Engineer: What is the target, and where does the binder sit?

Analyst: It is the glycine cleavage system H protein from Chitinophagaceae. The site is a patch of strands and neighbouring loops, with both hydrophobic and polar side chains.

Engineer: The target sequence is: MKNSPAPEDNLYYTHDHEWVRFQGQIAYVGICTFKLTGIRQIHDVEFTSTEAMKKRGEIVAVLHYESYRIPIHMPVDGEILGFNEKLSGENRNIFLQQSEQNKWVALIVPAIPHQNDGLLSPEQYQTKTKPFI

The starting design, a 74-residue minibinder, is: MEEEEILELIELDGDYSPREVFKMLREASGISQELRRIIIEHLSDPGNSPEDIIPPQRIQEIFQQALEQFRRRQ

Predicted starting complex, target first:
């Protein structure tokens, strides 16, 4: 219950089933398992450019599976430093086998460190997410 | 091999912020993505802004620590 440190005090969620983990001046942006429900492989990935500051809600990447598009968005304003190389190489299907905390897509520098305005805490995300079979 | 690229970065002489170093790392073409990520993680400091100035000696220490960690994983 409360018998261990809370290493996820820096973990937040969007309403679009993306997560952000703040780590000092940087953050990892990733995908919740729920967003990948029914996705059995990744056929292609489109990455956005890294040369400009991104606004919250702009597309970071789009994963393709058959005719499905799964867009991943910036959870906060910031700059993208790079993308998870597992998504850009021959091993991108291994990405689906990773734990949720390892399903990161982009490494970013938030415009304001630790800004979590408008994001959901883990408790809030879990409470608002309906159970599914 | 990629050690030649990191040696050029170690020769940085001047005051830089983490954001400036992140940009240099993003533009560096000869560094593996894994090493780049390790360096970026070592540069990140929970108590500082990405605009805070890092002394060159500290940057050098960070690069060396990141390279050591990278080599242990090889």
């Amino acid at each position: 219950m409360k018998n261990s440190p809370a290493p996820e005090d820096n973990l937040y969620y969007t309403h679009d089933h993306e997560w952000v983990r703040f780590q000092g001046q940087i953050a990892y942006v990733g995908i919740c398992t729920f967003k990948l429900t029914g996705i059995r492989q990744i056929h292609d990935v489109e990455f956005t450019s890294t040369e400009a500051m991104k606004k919250r809600g702009e597309i970071v990447a789009v994963l393709h599976y058959e005719s499905y598009r799964i867009p991943i968005h910036m959870p906060v304003d910031g700059e993208i430093l790079g993308f998870n190389e597992k998504l850009s190489g021959e091993n991108r299907n291994i990405f689906l086998q990773q734990s949720e905390q390892n399903k990161w897509v982009a490494l970013i520098v938030p415009a304001i460190p630790h800004q979590n305005d408008g994001l959901l805490s883990p408790e809030q995300y879990q409470t608002k997410t309906k159970p599914f079979i | 091999m990629e050690e030649e690229e990191i040696l050029e970065l170690i020769e940085l002489d001047g005051d830089y912020s983490p954001r400036e170093v992140f940009k240099m790392l993003r533009e560096a073409s000869g560094i593996s993505q894994e090493l780049r990520r390790i360096i970026i993680e070592h540069l990140s400091d929970p108590g500082n802004s990405p605009e805070d100035i890092i002394p060159p000696q500290r940057i050098q220490e960070i690069f060396q620590q990141a390279l050591e960690q990278f080599r242990r994983r090889q």

Analyst: The binder faces the site with its second and third helices and the loop after them. Every structure and change in binding we discuss is computed rather than measured. Each step mutates the baseline, meaning the best design so far.

Engineer: Does E41A+N48Q compromise recognition of the target?

Analyst: Yes, predicted recognition suffers. Binder Glu41 hydrogen-bonds to and rests against target Tyr28, while the backbone of binder Asn48 bonds to target Gln25. The variant cannot be placed reliably. Alanine cannot make that bond to Tyr28, a plausible cause, though the mutations are not separated. The baseline stays.

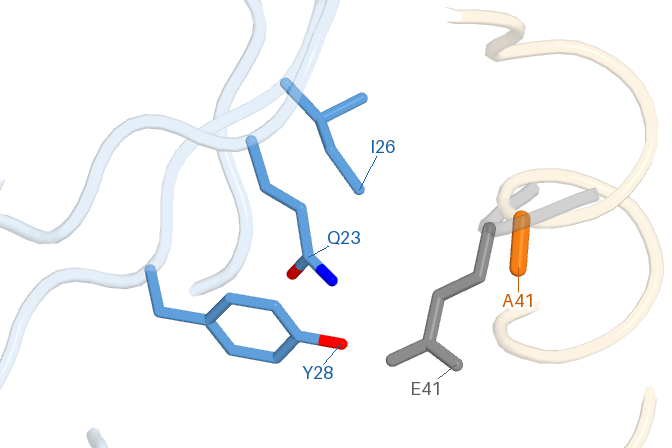
E41A is shown with the old side chain gray, the new one orange, and target Gln23, Ile26 and Tyr28 blue. Each close-up shows one of several predicted models, with close polar atoms joined by dashes; only those that persist from model to model count as bonds in the text.

Engineer: Would E27D bind more weakly than the baseline, or more strongly?

Analyst: More strongly, by prediction, so it is carried forward. Neither glutamate nor the shorter aspartate keeps contact with the target from this second-helix position, so the effect seems indirect. Binder Arg19 gains a hydrogen bond to the backbone of target Pro110, binder Phe22 meets target Gln25, and binder Lys23 forms a salt bridge with target Glu79. Binder Arg26 loses its bond to the backbone of target Ile80.

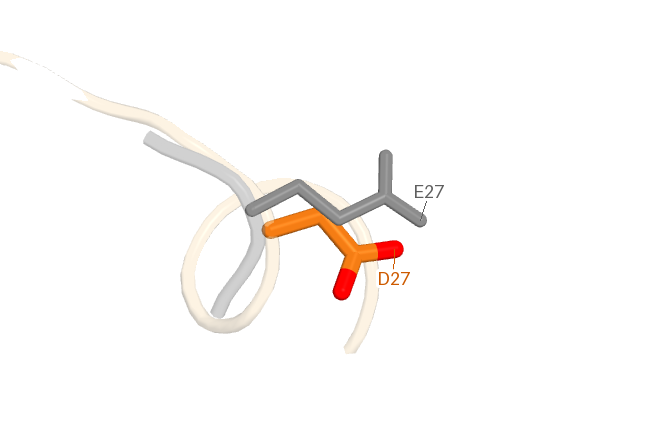
E27D is shown, with no target residue near enough to draw.

Engineer: What does P46S+N48E do to affinity?

Analyst: It raises predicted affinity, and both loop mutations are kept. Binder Pro46 lies against target Gly24, whereas serine finds no steady partner, and binder Glu48 only grazes target Gln25. That glutamine now meets binder Pro18 and bonds to the binder backbone at Gly47 instead of positions 45 and 48. The loop may settle better, but neither mutation can be credited alone.

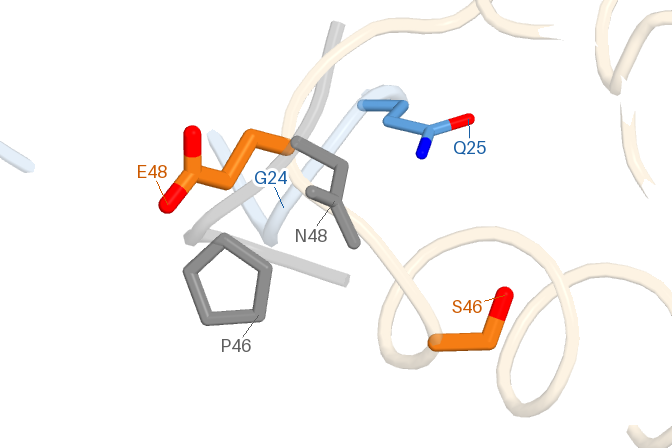
P46S+N48E is shown with target Gly24 and Gln25.

Engineer: Is it true, as my colleague thinks, that P50V binds more poorly than the baseline?

Analyst: Yes, the prediction agrees, so proline stays. Binder Pro50 touches target Gln25 and Pro113, while valine reaches only Gln25. The binder loop's backbone bond to that glutamine also moves from Gly47 to Glu48. Proline's rigid ring may both supply contact and shape the loop.

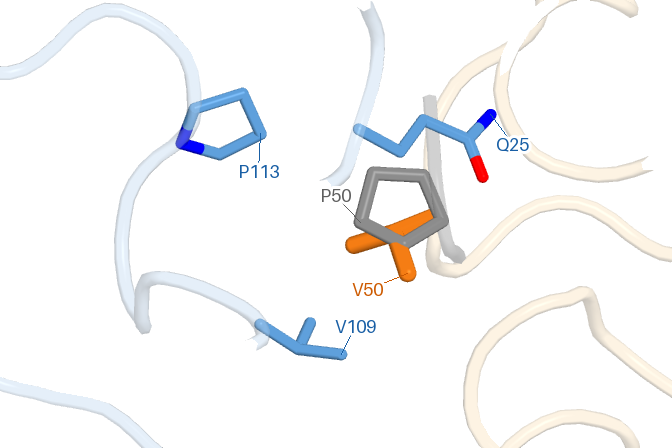
P50V is shown with target Gln25, Val109 and Pro113.

Engineer: Does K23H+E48Q+S49L retain less affinity than the baseline?

Analyst: Yes, far less in the model, and it is dropped. Binder Lys23 only skims target Glu79 in this comparison, while histidine touches and hydrogen-bonds to it. Binder Gln48 gains a backbone bond to target Gln25, which position 49 merely brushes either way. However, the bonds from binder Arg19 to target Pro110 and binder Gly47 to target Gln25 disappear. Those losses may matter, but the contacts do not clearly explain so large a fall.

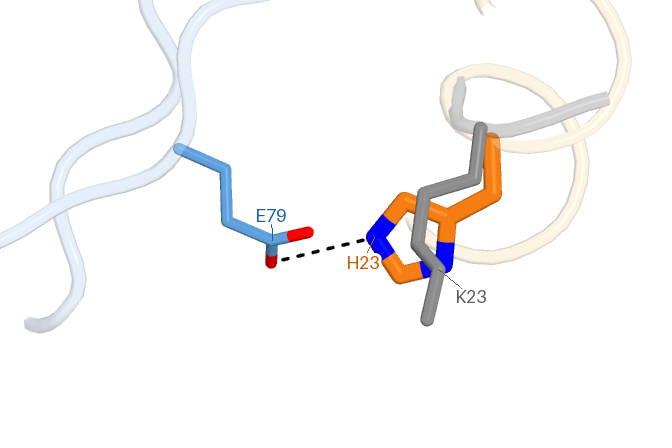
K23H is shown with target Glu79.

Engineer: Is binding diminished in F22L+E41D?

Analyst: Yes, predicted binding is greatly diminished, so the baseline holds. Binder Phe22, on the second helix, nestles among target Gln25, Ile26, Leu81 and Val109, and binder Glu41 bonds to target Tyr28. No dependable arrangement emerges for the variant. Leucine may fill the patch less well than a ring, and aspartate may fall short of the tyrosine.

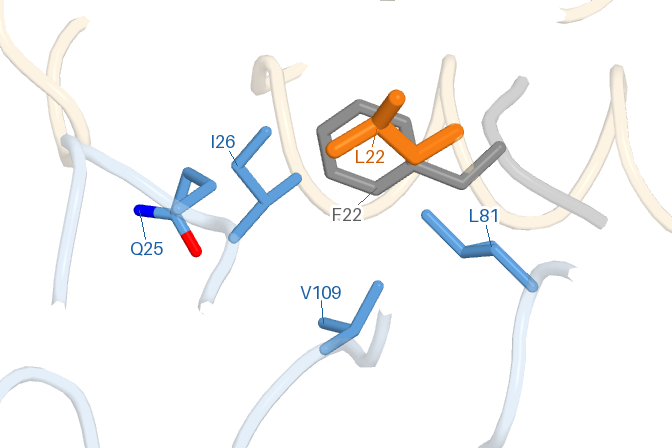
F22L is shown with target Gln25, Ile26, Leu81 and Val109.

Engineer: Does R19F+R26N+G47K compromise recognition?

Analyst: Yes, severely, according to the prediction, and it is set aside. Binder Arg19 and Arg26 both form salt bridges with target Glu79 and bond to the target backbone, at Pro110 and Thr50 respectively. Binder Gly47 bonds to target Gln25. The variant's placement is uncertain. Removing both positive charges probably hurts, though replacing the flexible glycine could too.

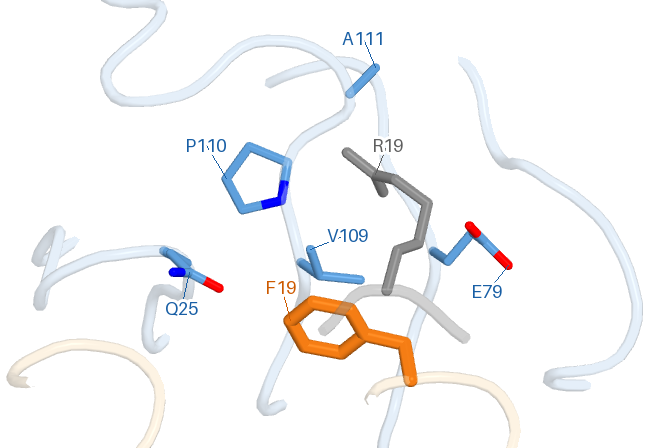
R19F is shown, with the variant laid onto the earlier design's pose, beside target Gln25, Glu79, Val109, Pro110 and Ala111.

Engineer: Would P18K+R26E+E48R bind more weakly or more strongly?

Analyst: Much more weakly, the model suggests, so none is kept. In the baseline, binder Pro18 rests on target Gln25, binder Glu48 grazes it, and binder Arg26 pairs with target Glu79 while lying against target Leu81. The variant yields no trustworthy complex. Glutamate at 26 would plausibly repel the target's acid, but its share is not isolated.

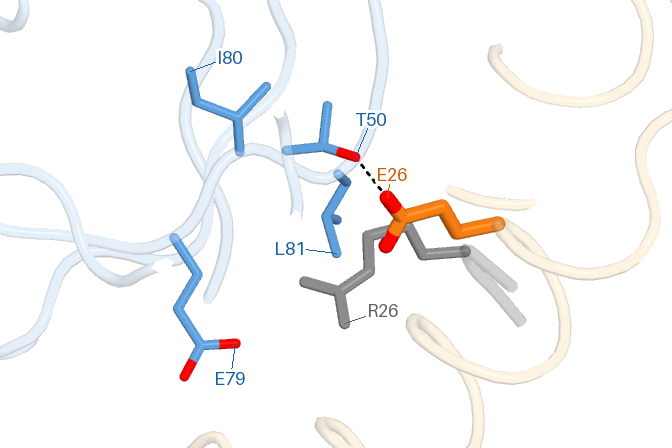
R26E is shown with target Thr50, Glu79, Ile80 and Leu81.

Engineer: What does D45N do to affinity?

Analyst: It leaves predicted affinity about the same, and the baseline is unchanged. Binder Asp45, ending the third helix, just brushes target Gly24, and asparagine brushes target Gln23 as well. Binder Ser44 gains a bond between its backbone and that of target Gln25. The charge at this peripheral position seems to matter little.

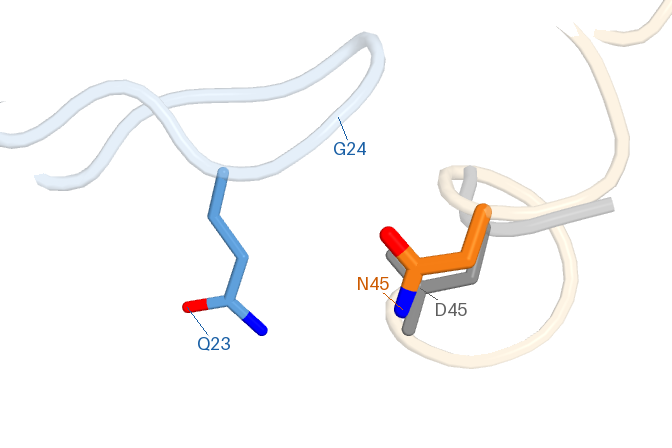
D45N is shown with target Gln23 and Gly24.

Engineer: My colleague thinks F22A+E41K+L43I binds more poorly. Is that so?

Analyst: Yes, far more poorly by prediction, and it is discarded. No reliable binding position is found. Alanine removes the binder's ring from target Ile26, Leu81 and Val109, and lysine replaces the acid that bonds to target Tyr28. Binder Leu43 hardly reaches target Gln25, so the other two mutations are likelier causes, though unproven.

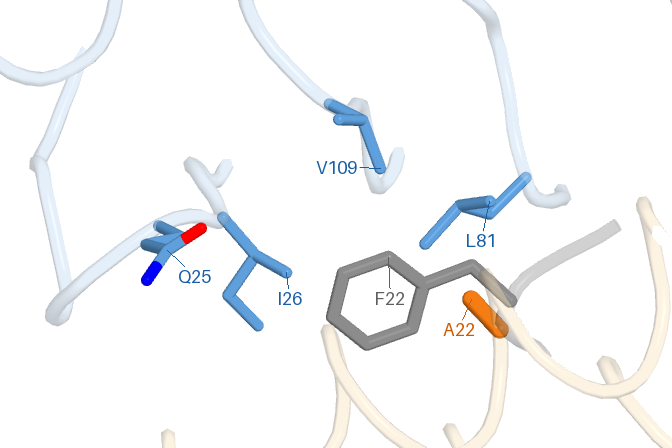
F22A is shown with target Gln25, Ile26, Leu81 and Val109.

Engineer: Does R37E retain less affinity than the baseline?

Analyst: Yes, its computed affinity is far lower, so arginine stays. Either residue lies against target Trp104 from the third helix. Binder Gln33 gains bonds to the target backbone at Phe83 and Glu85, binder Pro50 shifts from target Pro113 to Val109, and binder Arg19 loses its bond to target Pro110. An aromatic face generally favors a cation over an anion, which may explain why contact alone is not enough.

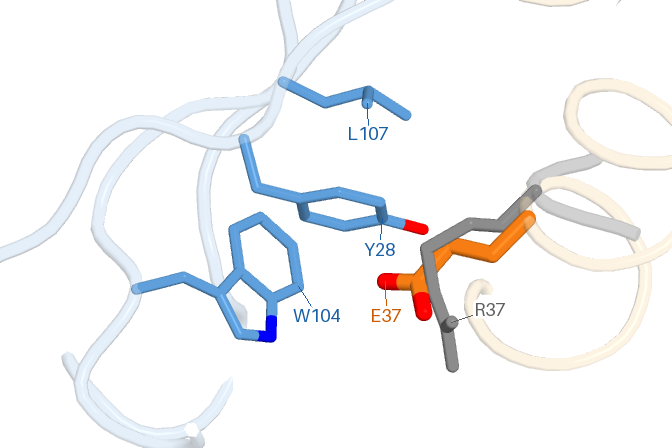
R37E is shown with target Tyr28, Trp104 and Leu107.

Engineer: Is binding diminished in F22Y?

Analyst: No, predicted binding is enhanced, and Tyr22 joins the baseline. It keeps phenylalanine's contacts with target Gln25, Ile26, Leu81 and Val109 and adds a hydrogen bond to Gln25. Binder Ser44 trades its bonds to the backbone of target Gln25 and Ile26 for a backbone-to-backbone bond with Gln25. A ring with a hydroxyl appears to suit this hydrophobic patch with its polar rim.

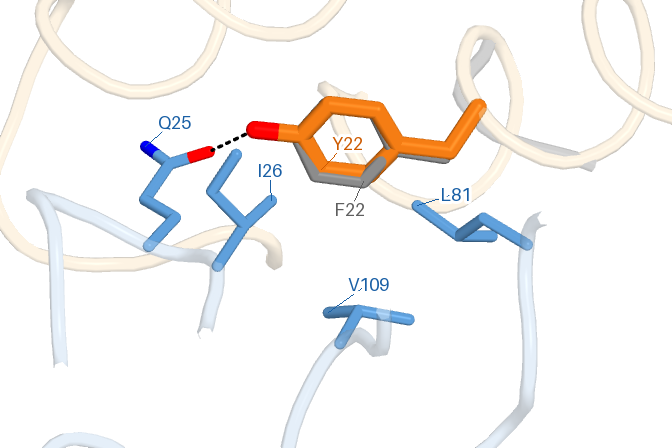
F22Y is shown with target Gln25, Ile26, Leu81 and Val109.

Engineer: Does S44D compromise recognition?

Analyst: Yes, modelled recognition falls sharply, so serine stays. Binder Ser44, on the third helix, sits against target Gln25 and Ile26 and bonds to the target backbone at Gln23 and Gln25. The variant has no convincing fit. Aspartate is larger, charged and lacks serine's hydrogen-bond donor, probably a poor match so close to backbone.

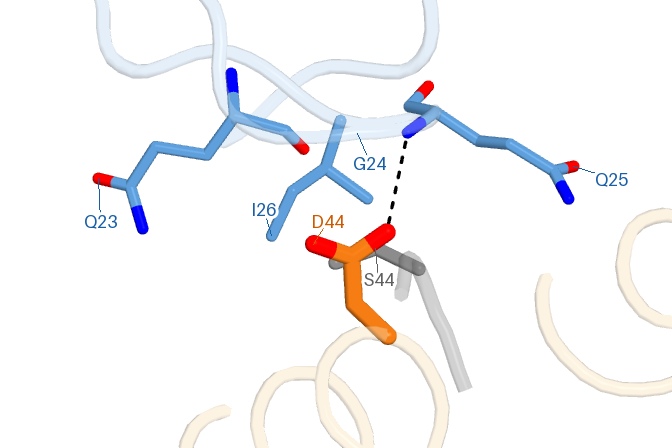
S44D is shown with target Gln23, Gly24, Gln25 and Ile26.

Engineer: Would Q33K+I40Y+G47H bind more weakly or more strongly?

Analyst: Far weaker binding is expected, and the baseline stands. Binder Ile40 fits against target Ile26, Leu81 and Leu107, binder Gln33 grazes target Glu85, and binder Gly47 bonds to target Gln25. The variant cannot be positioned with confidence. Tyrosine may crowd the hydrophobic patch, or histidine may strain the loop, but the effects cannot be separated.

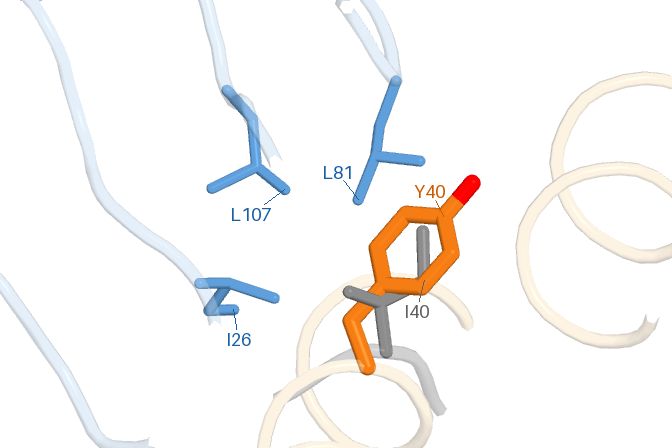
I40Y is shown with target Ile26, Leu81 and Leu107.

Engineer: What does Q33R do to affinity?

Analyst: It reduces predicted affinity and is not kept. Binder Gln33, on the third helix, scarcely meets target Glu85, whereas arginine lies against it and hydrogen-bonds to target Ser88. These contacts look favorable and do not explain the result.

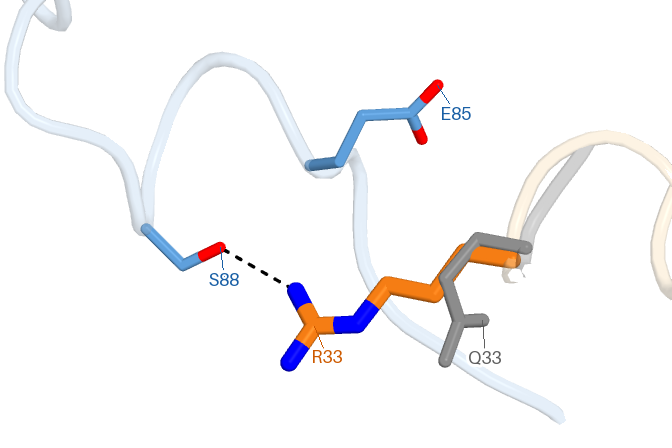
Q33R is shown with target Glu85 and Ser88.

Engineer: Does S44Y bind more poorly, as my colleague suspects?

Analyst: Yes, much more poorly in the prediction, so Ser44 remains. Serine tucks against target Gln23, Gln25 and Ile26, while the tyrosine variant has no dependable placement. Together with S44D, this suggests there is little room here, even for a side chain that keeps a hydroxyl.

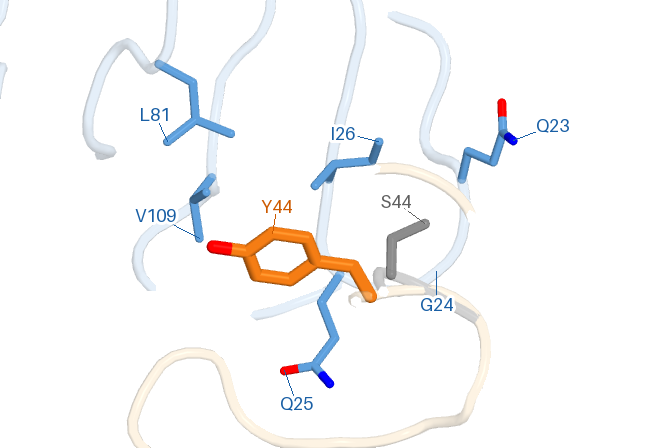
S44Y is shown with target Gln23, Gly24, Gln25, Ile26, Leu81 and Val109.

Engineer: Does L9I+K23R+D45N retain less affinity than the baseline?

Analyst: No, it is predicted to hold more, and all three are carried forward. Binder position 9, on the first helix, has no steady target contact either way. Binder Arg23 keeps lysine's salt bridge with target Glu79, and binder Asn45 still grazes target Gly24. Binder Ser46 gains a hydrogen bond to target Gln25. Arginine's broader charged group may pair better, and D45N alone is about neutral on an earlier baseline, but the cause is not isolated.

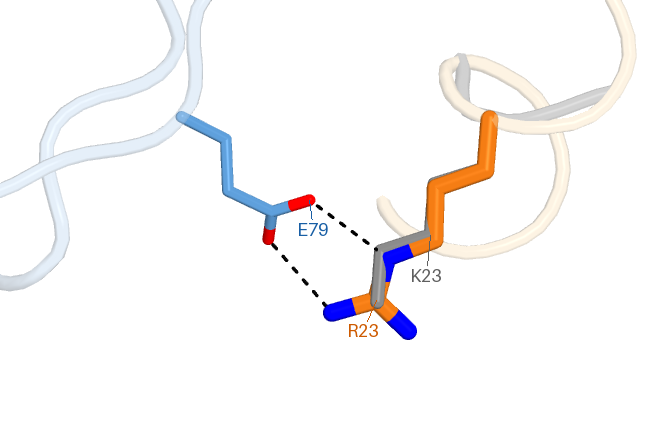
K23R is shown with target Glu79.

Engineer: Which design is best overall?

Analyst: The one carrying L9I+F22Y+K23R+E27D+D45N+P46S+N48E. It is predicted to bind far better than the start, with a confidently modelled interface. Its sequence is: MEEEEILEIIELDGDYSPREVYRMLRDASGISQELRRIIIEHLSNSGESPEDIIPPQRIQEIFQQALEQFRRRQ

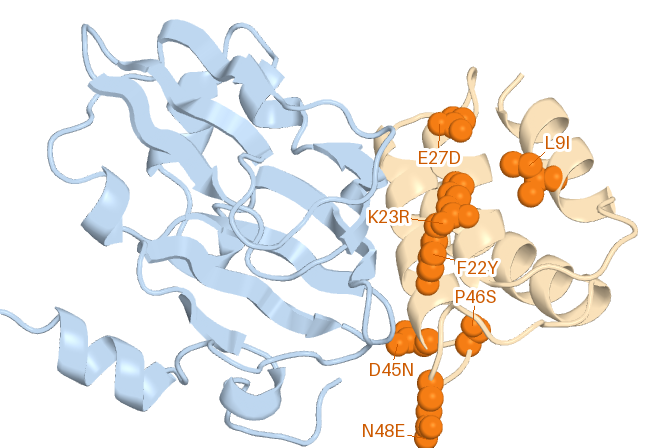
The whole final complex is shown, target pale blue and binder pale orange, with side chains that differ from the start as orange spheres.

Engineer: So what does this target want from a binder?

Analyst: The predictions favor covering target Ile26, Leu81, Leu107 and Val109 with an aromatic ring at binder position 22, preferably tyrosine, and a compact hydrophobic side chain such as isoleucine at 40. They favor arginines at binder positions 19, 23 and 26 around target Glu79, arginine at 37 against target Trp104, and glutamate at 41 reaching target Tyr28. Near target Gln25, they favor the binder's small Ser44 and a loop retaining Gly47 and Pro50.

The evidence is clearest at binder positions 22, 37, 44 and 50, where single mutations isolate the effect; the other preferences rest on contacts and combined mutations. The predictions argue against bulk or negative charge at 44, glutamate at 37, valine at 50 and arginine at 33, and, less directly, against removing the ring at 22 or the positive charges facing target Glu79.